Engineer: The site on this Lactobacillus bacteriocin immunity protein mixes greasy helical faces with charged and polar side chains. A binder has to cover the former without leaving the latter short of partners. How does a 91-residue minibinder meet both demands?

The target sequence is MDLSKEDIKQIANEVYRLQVKNDSSNGSIYCDEWVKLRKEISEWILTNLNRTKYSYSSVEMQIYGAIKFVTGCKGLRDMTNEQAKGARWIFEQMKTGFEKNRS

The starting binder is SQVDKLLKEIAEEYGISEDDIKKKYDKIEKYIEKKALELPKEYRDKKIIRYATVAAIEQRIKYGGFFDDDDIYISDFKLKELLKLVKRKLN

A model of the two together, with the target as the first chain:
Amino acid sequence: MDLSKEDIKQIANEVYRLQVKNDSSNGSIYCDEWVKLRKEISEWILTNLNRTKYSYSSVEMQIYGAIKFVTGCKGLRDMTNEQAKGARWIFEQMKTGFEKNRS
Amino acid sequence: SQVDKLLKEIAEEYGISEDDIKKKYDKIEKYIEKKALELPKEYRDKKIIRYATVAAIEQRIKYGGFFDDDDIYISDFKLKELLKLVKRKLN
Repeated sequence: MDLSKEDIKQIANEVYRLQVKNDSSNGSIYCDEWVKLRKEISEWILTNLNRTKYSYSSVEMQIYGAIKFVTGCKGLRDMTNEQAKGARWIFEQMKTGFEKNRS
Repeated sequence: SQVDKLLKEIAEEYGISEDDIKKKYDKIEKYIEKKALELPKEYRDKKIIRYATVAAIEQRIKYGGFFDDDDIYISDFKLKELLKLVKRKLN
């Protein structure tokens, strides 16, 4: 028996829901502020893909690259909560710039 | 295979190259295979592991972290739930 695309989406959503309910901070290698921020980044990219010719991967890579550059973290799993606040500030500036320059 | 078809559909849906999808798939699949050795043998089935890998990719795209090479970690809780749900759906 094979799984459909809808089966995959249901599984992905259910696992995420269980993880959020279980407060995965006990099992996460990422700081809480980064976990929150990366979800917001993903949601924003998915919402705005139809307003750009860039792929999801191109947009995510550019945002993450800017975050790593500005915060100086070696990898995202090494990001502290304080660095994640700086990462959030950068992401907010990128969103603002996107809105001001694309209409 | 059905897994290959799903990966192509995910790539097309989200505008991610098939090569990027395949590279991430290979890394996550190897990680899950290794961790599954620590679980009951009913969860070590290759078909279950392959579909769990596809679901992990979907989740990382939707909820973030797809292009972070360091983001292949899956907690023991999340992994058990992922494999269990895949197994249930396949039955």

Analyst: We can follow mutations in the binder, comparing each variant with the parent sequence, the best design up to that point. All structures and changes in binding here are computed, not measured.

Engineer: Binder Glu13, in the first helix, forms salt bridges with target Lys5 and Lys9. Does glutamate 13 to tyrosine impair binding?

Analyst: Yes, predicted binding is impaired, and the parent stays. The variant has no reliable pose to inspect, but losing a negative charge beside those lysines is a plausible cause.

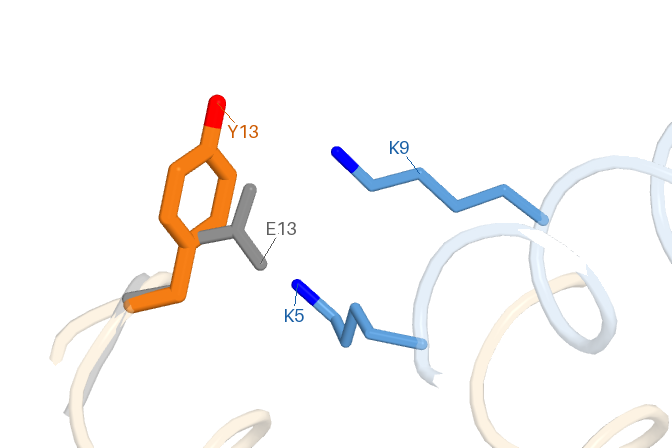
Glutamate 13 to tyrosine near target Lys5 and Lys9, with the old side chain gray, the new one orange and target residues blue. These views use one predicted model apiece and draw its polar contacts as dashes; a bond that most other predictions lack is treated as absent in the text.

Engineer: Binder Arg60 in helix 3 has no consistent partner, while the backbone of loop residue Gly65 hydrogen-bonds to target Tyr64. What's the verdict on arginine 60 to valine with glycine 65 to tryptophan?

Analyst: Neutral: predicted binding is about unchanged, so neither is kept. Val60 only grazes target Ser42, and Trp65 target Arg38. A new salt bridge from binder Lys24 to target Glu60 may offset losses elsewhere.

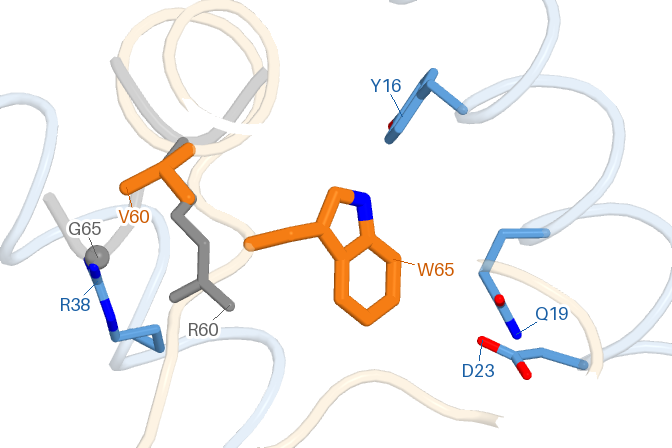
Glycine 65 to tryptophan and arginine 60 to valine, with the old binder overlaid on the new pose, and target Tyr16, Gln19, Asp23 and Arg38.

Engineer: Binder Ile16, in a loop, rests against target Tyr56, and Phe77 in helix 4 against target Leu18 and Asn22. Comment on whether isoleucine 16 to leucine with phenylalanine 77 to tyrosine favours binding.

Analyst: The pair disfavours predicted binding and is dropped. No dependable pose emerges, so the contacts cannot say whether the altered branching or the added hydroxyl is responsible.

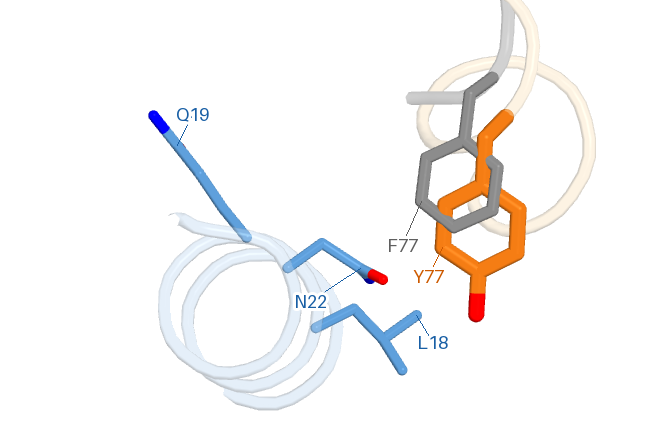
Phenylalanine 77 to tyrosine beside target Leu18, Gln19 and Asn22.

Engineer: In the binder's loop, Gly64 brushes target Arg38, Ser42, Glu60 and Tyr64, and Tyr73 lies against target Ile29. Does glycine 64 to methionine with tyrosine 73 to phenylalanine improve binding?

Analyst: No, computed binding stays about the same, and so does the parent. Met64 skims target Arg38 and Tyr64, and Phe73 target Arg77. Neither appears to find a snug seat.

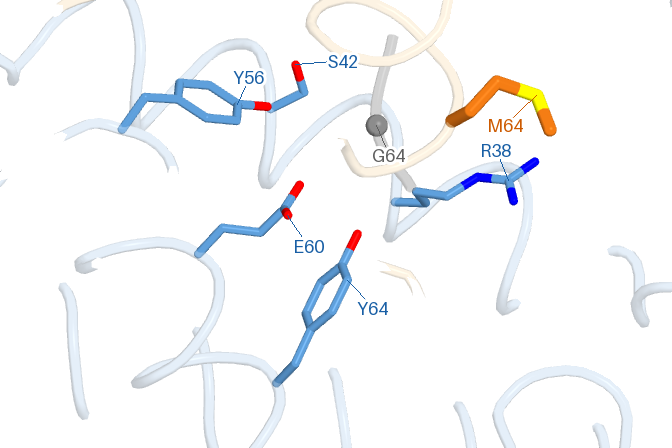
Glycine 64 to methionine among target Arg38, Ser42, Tyr56, Glu60 and Tyr64.

Engineer: Binder Tyr63 in helix 3 hydrogen-bonds to target Asn13 and contacts Tyr16 and Lys39. Binder Lys78 in helix 4 touches target Val15 and hydrogen-bonds to Gln19. Does tyrosine 63 to phenylalanine with lysine 78 to glutamate impair binding?

Analyst: No, it improves predicted binding and becomes the parent sequence. Phe63 sits against target Asn13 and Tyr16, and Glu78 against Gln19, which now hydrogen-bonds to binder Gln59. The old hydrogen bonds seem dispensable, though neither mutation can be credited alone.

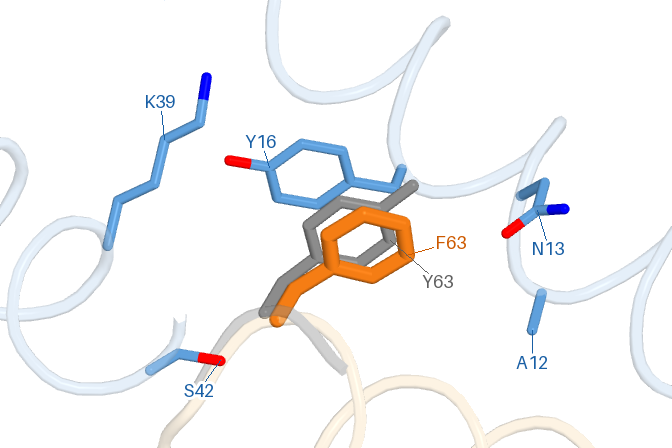
Tyrosine 63 to phenylalanine near target Ala12, Asn13, Tyr16, Lys39 and Ser42.

Engineer: That Gln59, in binder helix 3, also contacts target Ala12 and Tyr16. What's the verdict on glutamine 59 to asparagine?

Analyst: Neutral in the prediction, and it isn't adopted. The shorter amide gives up target Gln19 and Tyr16 but hydrogen-bonds to the backbone of Ala12, apparently an even trade.

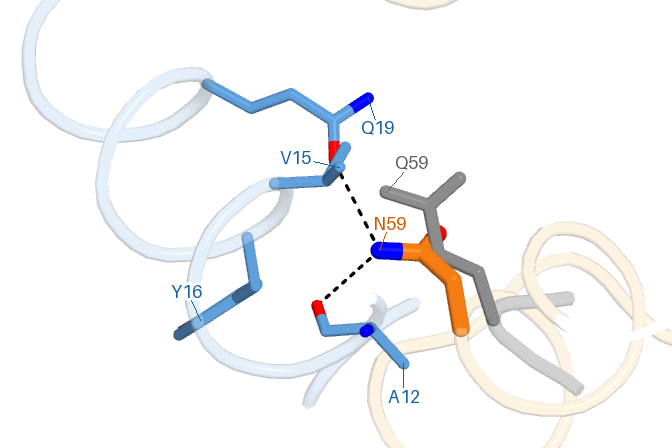
Glutamine 59 to asparagine with target Ala12, Val15, Tyr16 and Gln19.

Engineer: Binder Glu81 in helix 4 leans on target Leu18. Comment on whether glutamate 81 to methionine favours or disfavours binding.

Analyst: It is predicted to do neither, and the parent stands. Met81 reaches target Val15 as well as Leu18, a sensible nonpolar match, but binder contacts with target Gln19 disappear, perhaps cancelling the benefit.

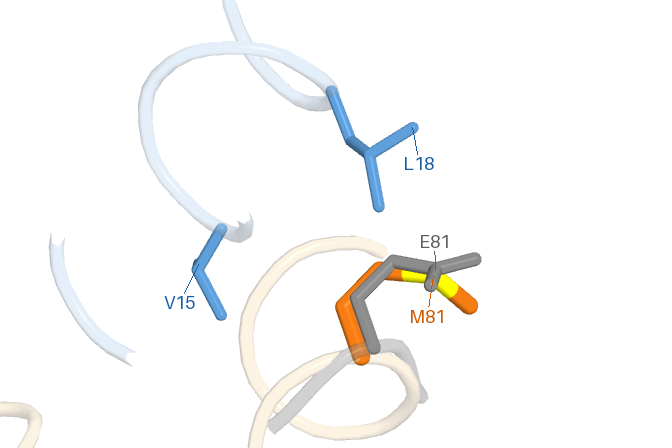
Glutamate 81 to methionine beside target Val15 and Leu18.

Engineer: Binder Leu6 in helix 1 contacts target Lys5 and Ile8, and binder Glu78 touches target Gln19. Does leucine 6 to isoleucine with glutamate 78 to alanine improve binding?

Analyst: No, modelled binding is about level, so neither is retained. Ile6 keeps the same neighbours and adds target Ser4, while Ala78 still meets Gln19. That suggests binder position 78 need not be charged.

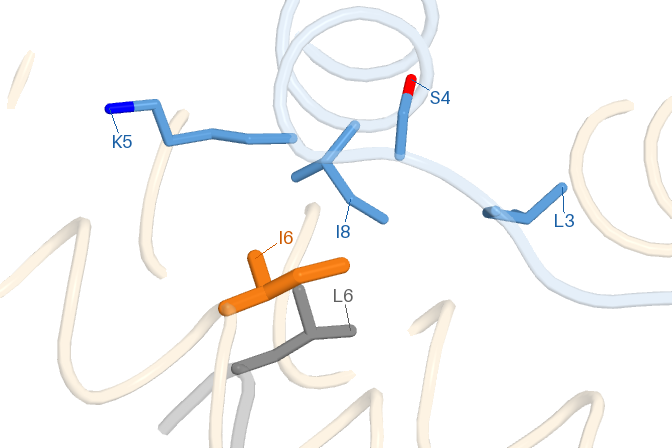
Leucine 6 to isoleucine near target Leu3, Ser4, Lys5 and Ile8.

Engineer: Binder Phe67, in the loop after helix 3, lies against target Ser57 and Met61. Does phenylalanine 67 to asparagine impair binding?

Analyst: No, it greatly improves predicted binding and gives us a new parent sequence. Asn67 hydrogen-bonds to target Ser57, through both side chain and backbone, and to Glu60, while still touching Met61. Nearby, binder Gly65 gains a bond to target Glu60, and binder Asp68 to target Tyr30. A compact amide probably satisfies polar groups that the ring could only cover.

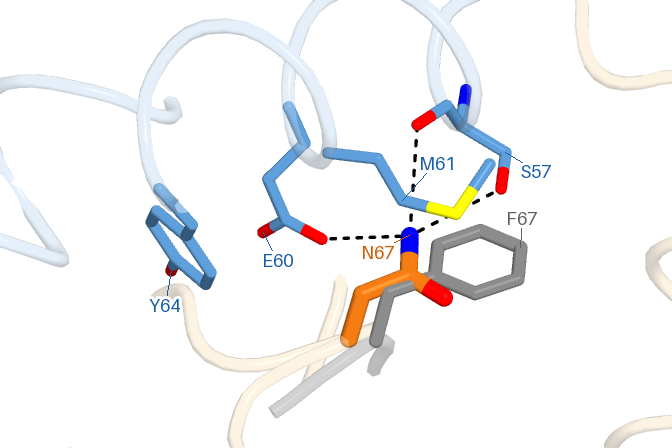
Phenylalanine 67 to asparagine with target Ser57, Glu60, Met61 and Tyr64.

Engineer: In that loop, binder Asp69 hydrogen-bonds to the backbone of target Leu76 and Arg77 and forms a salt bridge with Arg77. Binder Leu82 in helix 4 covers target Val15. What's the verdict on aspartate 69 to glutamate with leucine 82 to alanine?

Analyst: Unfavourable, with weaker predicted binding, so both are discarded. Glu69 finds no lasting partner despite keeping the charge, and Ala82 hardly reaches target Val15. One side chain may be too long and the other too short, and either could account for the loss.

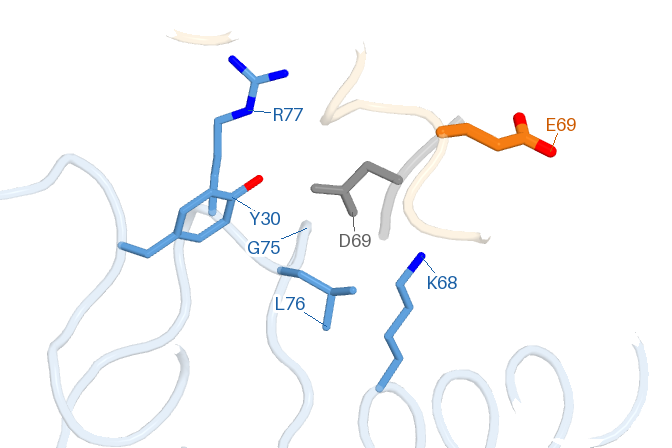
Aspartate 69 to glutamate near target Tyr30, Lys68, Gly75, Leu76 and Arg77.

Engineer: Binder Gly65 bonds through its backbone to target Glu60 and Tyr64, while binder Asp69 holds target Leu76 and Arg77. Comment on whether glycine 65 to aspartate with aspartate 69 to phenylalanine favours binding.

Analyst: It strongly disfavours predicted binding and is rejected. Asp65 takes over target Leu76 and Arg77 and bonds to Tyr30, while Phe69 meets target Met61. Contacts with target Ser42, Leu46 and Tyr56 are lost, and binder Arg60 approaches the like charge of target Arg77. Relocating the carboxylate may pull the binder out of register.

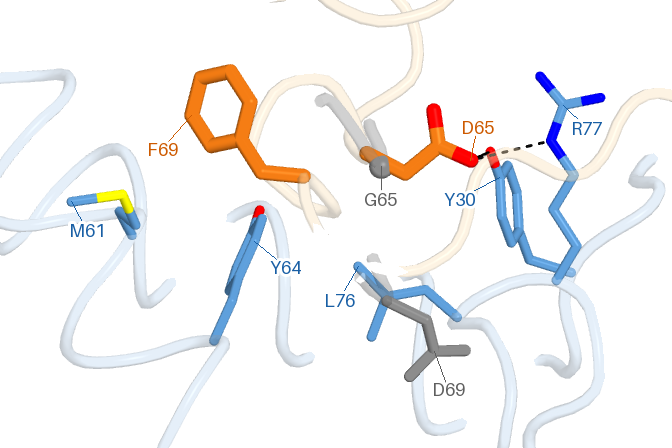
Aspartate 69 to phenylalanine and glycine 65 to aspartate, with the old binder overlaid on the new pose, and target Tyr30, Met61, Tyr64, Leu76 and Arg77.

Engineer: Binder Gly15, in the loop after helix 1, pairs backbone to backbone with target Tyr56, and binder Gly65 bonds to target Glu60 and Tyr64. Does glycine 15 to tyrosine with glycine 65 to tyrosine improve binding?

Analyst: No, expected binding stays about the same, and the glycines remain. Tyr15 contacts target Leu49 and Ser55, while binder Tyr14 takes up the backbone bond to target Tyr56. Tyr65 meets target Arg38 and keeps the bond to Glu60. Both positions seem to have room for a ring.

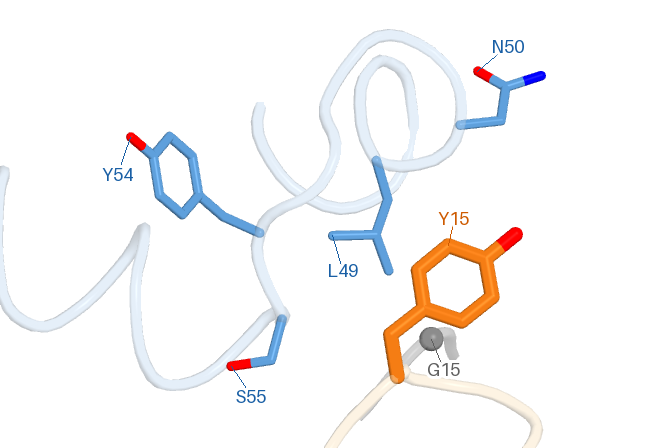
Glycine 15 to tyrosine near target Leu49, Asn50, Tyr54 and Ser55.

Engineer: Binder Asn67 hydrogen-bonds to target Ser57 and Glu60 and touches Met61. Does asparagine 67 to histidine impair binding?

Analyst: Yes, predicted binding is severely impaired, so asparagine stays. His67 touches the same residues, but only its backbone hydrogen bond to target Glu60 survives. Neighbouring binder Phe66 and Asp68 also lose interactions. Polarity alone seems insufficient: like phenylalanine, histidine lacks the amide's size and geometry.

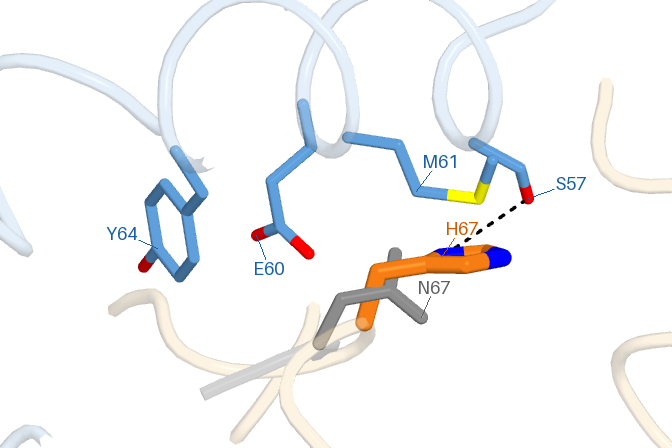
Asparagine 67 to histidine with target Ser57, Glu60, Met61 and Tyr64.

Engineer: Binder Ile61 in helix 3 nestles against target Leu46 and Tyr56, with backbone bonds to Ser42 and Tyr56. Binder Phe66, in the loop, contacts target Tyr56 and Ser57 and bonds through its backbone to Glu60. What's the verdict on isoleucine 61 to methionine with phenylalanine 66 to arginine?

Analyst: Unfavourable, with much weaker predicted binding, and the parent is unchanged. Met61 scarcely meets target Tyr56, and Arg66 ends up near the positive charge of target Arg38. Lost packing and repulsion could both contribute.

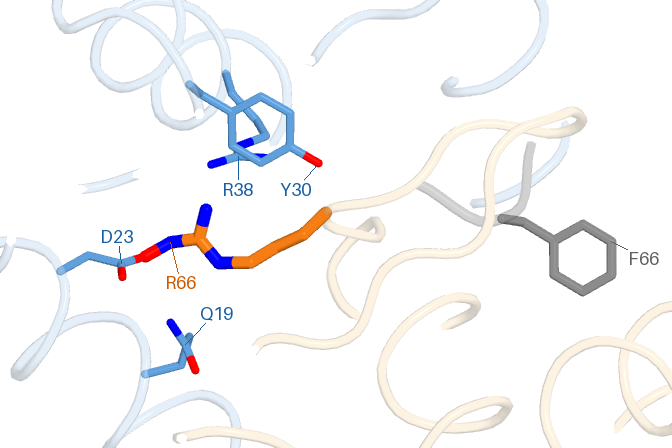
Phenylalanine 66 to arginine, with the old binder overlaid on the new pose, and target Gln19, Asp23, Tyr30 and Arg38.

Engineer: Binder Tyr51 in helix 3 rests on target Asp2 and Leu3 and hydrogen-bonds to both, while binder Asp69 grips target Leu76 and Arg77. Comment on whether tyrosine 51 to tryptophan with aspartate 69 to glutamine favours binding.

Analyst: It disfavours binding in the model and is left behind. Trp51 adds contact with target Ile8 but loses the hydrogen bonds, and Gln69 merely brushes target Lys68. Both give up polar anchors, so the cost cannot be assigned to one.

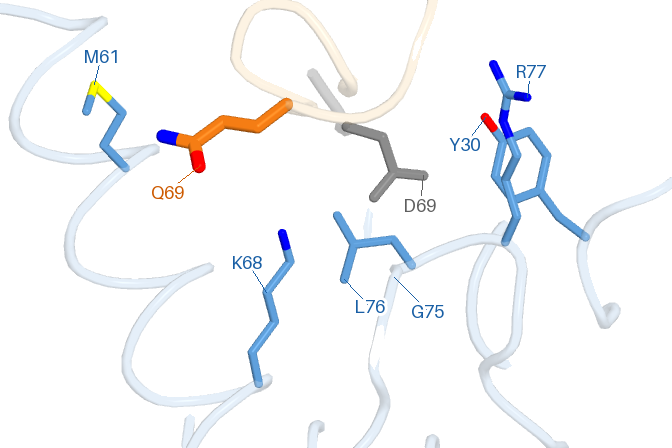
Aspartate 69 to glutamine near target Tyr30, Met61, Lys68, Gly75, Leu76 and Arg77.

Engineer: Binder Asp20 in helix 2 touches target Ser57, and binder Phe77 spans target Leu18, Gln19 and Asn22. Does aspartate 20 to tyrosine with phenylalanine 77 to leucine improve binding?

Analyst: No, it is predicted to bind far worse, and neither is kept. Tyr20 still touches target Ser57, and Leu77 loses only Gln19. Those modest changes hardly explain the drop, though backbone bonds from binder Gly65 and Phe66 also vanish, hinting at a disturbed loop.

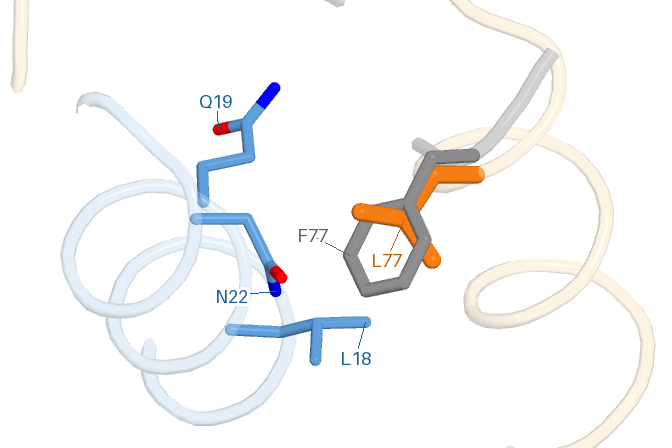
Phenylalanine 77 to leucine beside target Leu18, Gln19 and Asn22.

Engineer: Binder Tyr51 bonds to target Asp2 and Leu3, and binder Ile61 sits against target Leu46 and Tyr56. Does tyrosine 51 to histidine with isoleucine 61 to methionine impair binding?

Analyst: Yes, predicted binding is heavily impaired, so the parent holds. His51 keeps the bond to the backbone of target Leu3 but loses the one to Asp2. Met61 again makes only glancing contact with target Tyr56. Its presence in both poor variants casts suspicion on it, although it never appears alone.

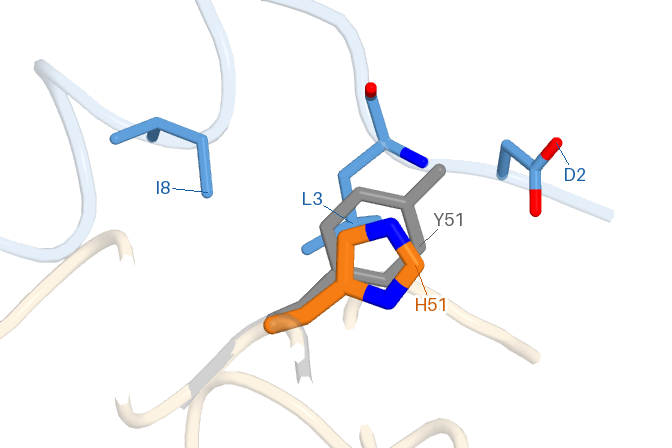
Tyrosine 51 to histidine with target Asp2, Leu3 and Ile8.

Engineer: Binder Ile10 in helix 1 has no regular target contact, and binder Glu81 now touches target Val15 and Leu18. What's the verdict on isoleucine 10 to threonine with glutamate 81 to methionine?

Analyst: Favourable: predicted binding improves, and both are carried forward. Thr10 hydrogen-bonds to target Lys5, and binder Glu58 switches its salt bridge from target Lys9 to Lys5. Met81 keeps the same neighbours. Methionine alone was neutral in an earlier parent, which points toward threonine without isolating it.

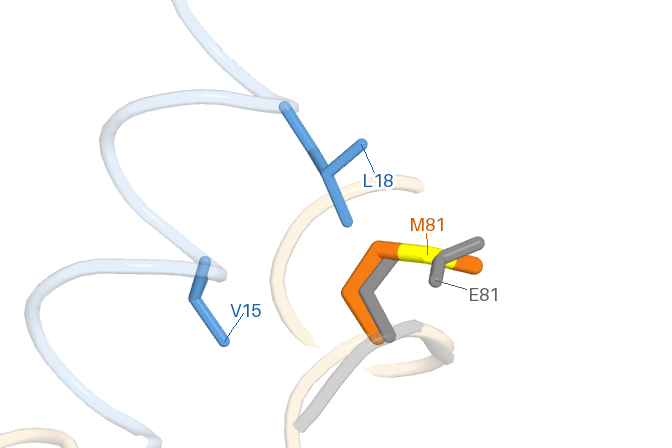
Glutamate 81 to methionine next to target Val15 and Leu18.

Engineer: Which design comes out best, and what does this target want?

Analyst: That last variant, predicted to bind far better than the start, with a confidently modelled interface. It carries Thr10, Phe63, Asn67, Glu78 and Met81.

Its sequence is SQVDKLLKETAEEYGISEDDIKKKYDKIEKYIEKKALELPKEYRDKKIIRYATVAAIEQRIKFGGFNDDDDIYISDFELKMLLKLVKRKLN

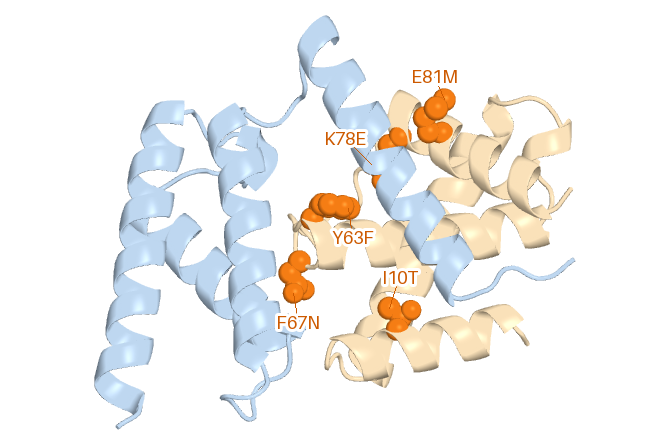
The final complex, with the target pale blue, the binder pale orange and side chains that differ from the start as orange spheres.

Analyst: The predictions favour short, precisely placed polar side chains in the binder's loop. The clearest case is Asn67, facing target Ser57 and Glu60. Asp69 also appears well matched to target Arg77 and the adjoining backbone. On binder helix 1, they favour Glu13 facing target Lys5 and Lys9, probably helped by Thr10.

Nonpolar surfaces seem to want close-fitting cover: binder Ile61 and Phe66 around target Tyr56, Phe63 against target Tyr16, and Phe77, Met81 and Leu82 along target Val15 and Leu18. Binder Tyr51 supplies both a ring and hydrogen bonds at the target's N-terminus. Most of these preferences rest on paired mutations and are less certain.

In the binder, the predictions argue against rings at 67 and tyrosine at 13 and, more tentatively, against longer side chains at 69, methionine at 61 and a positive charge at 66.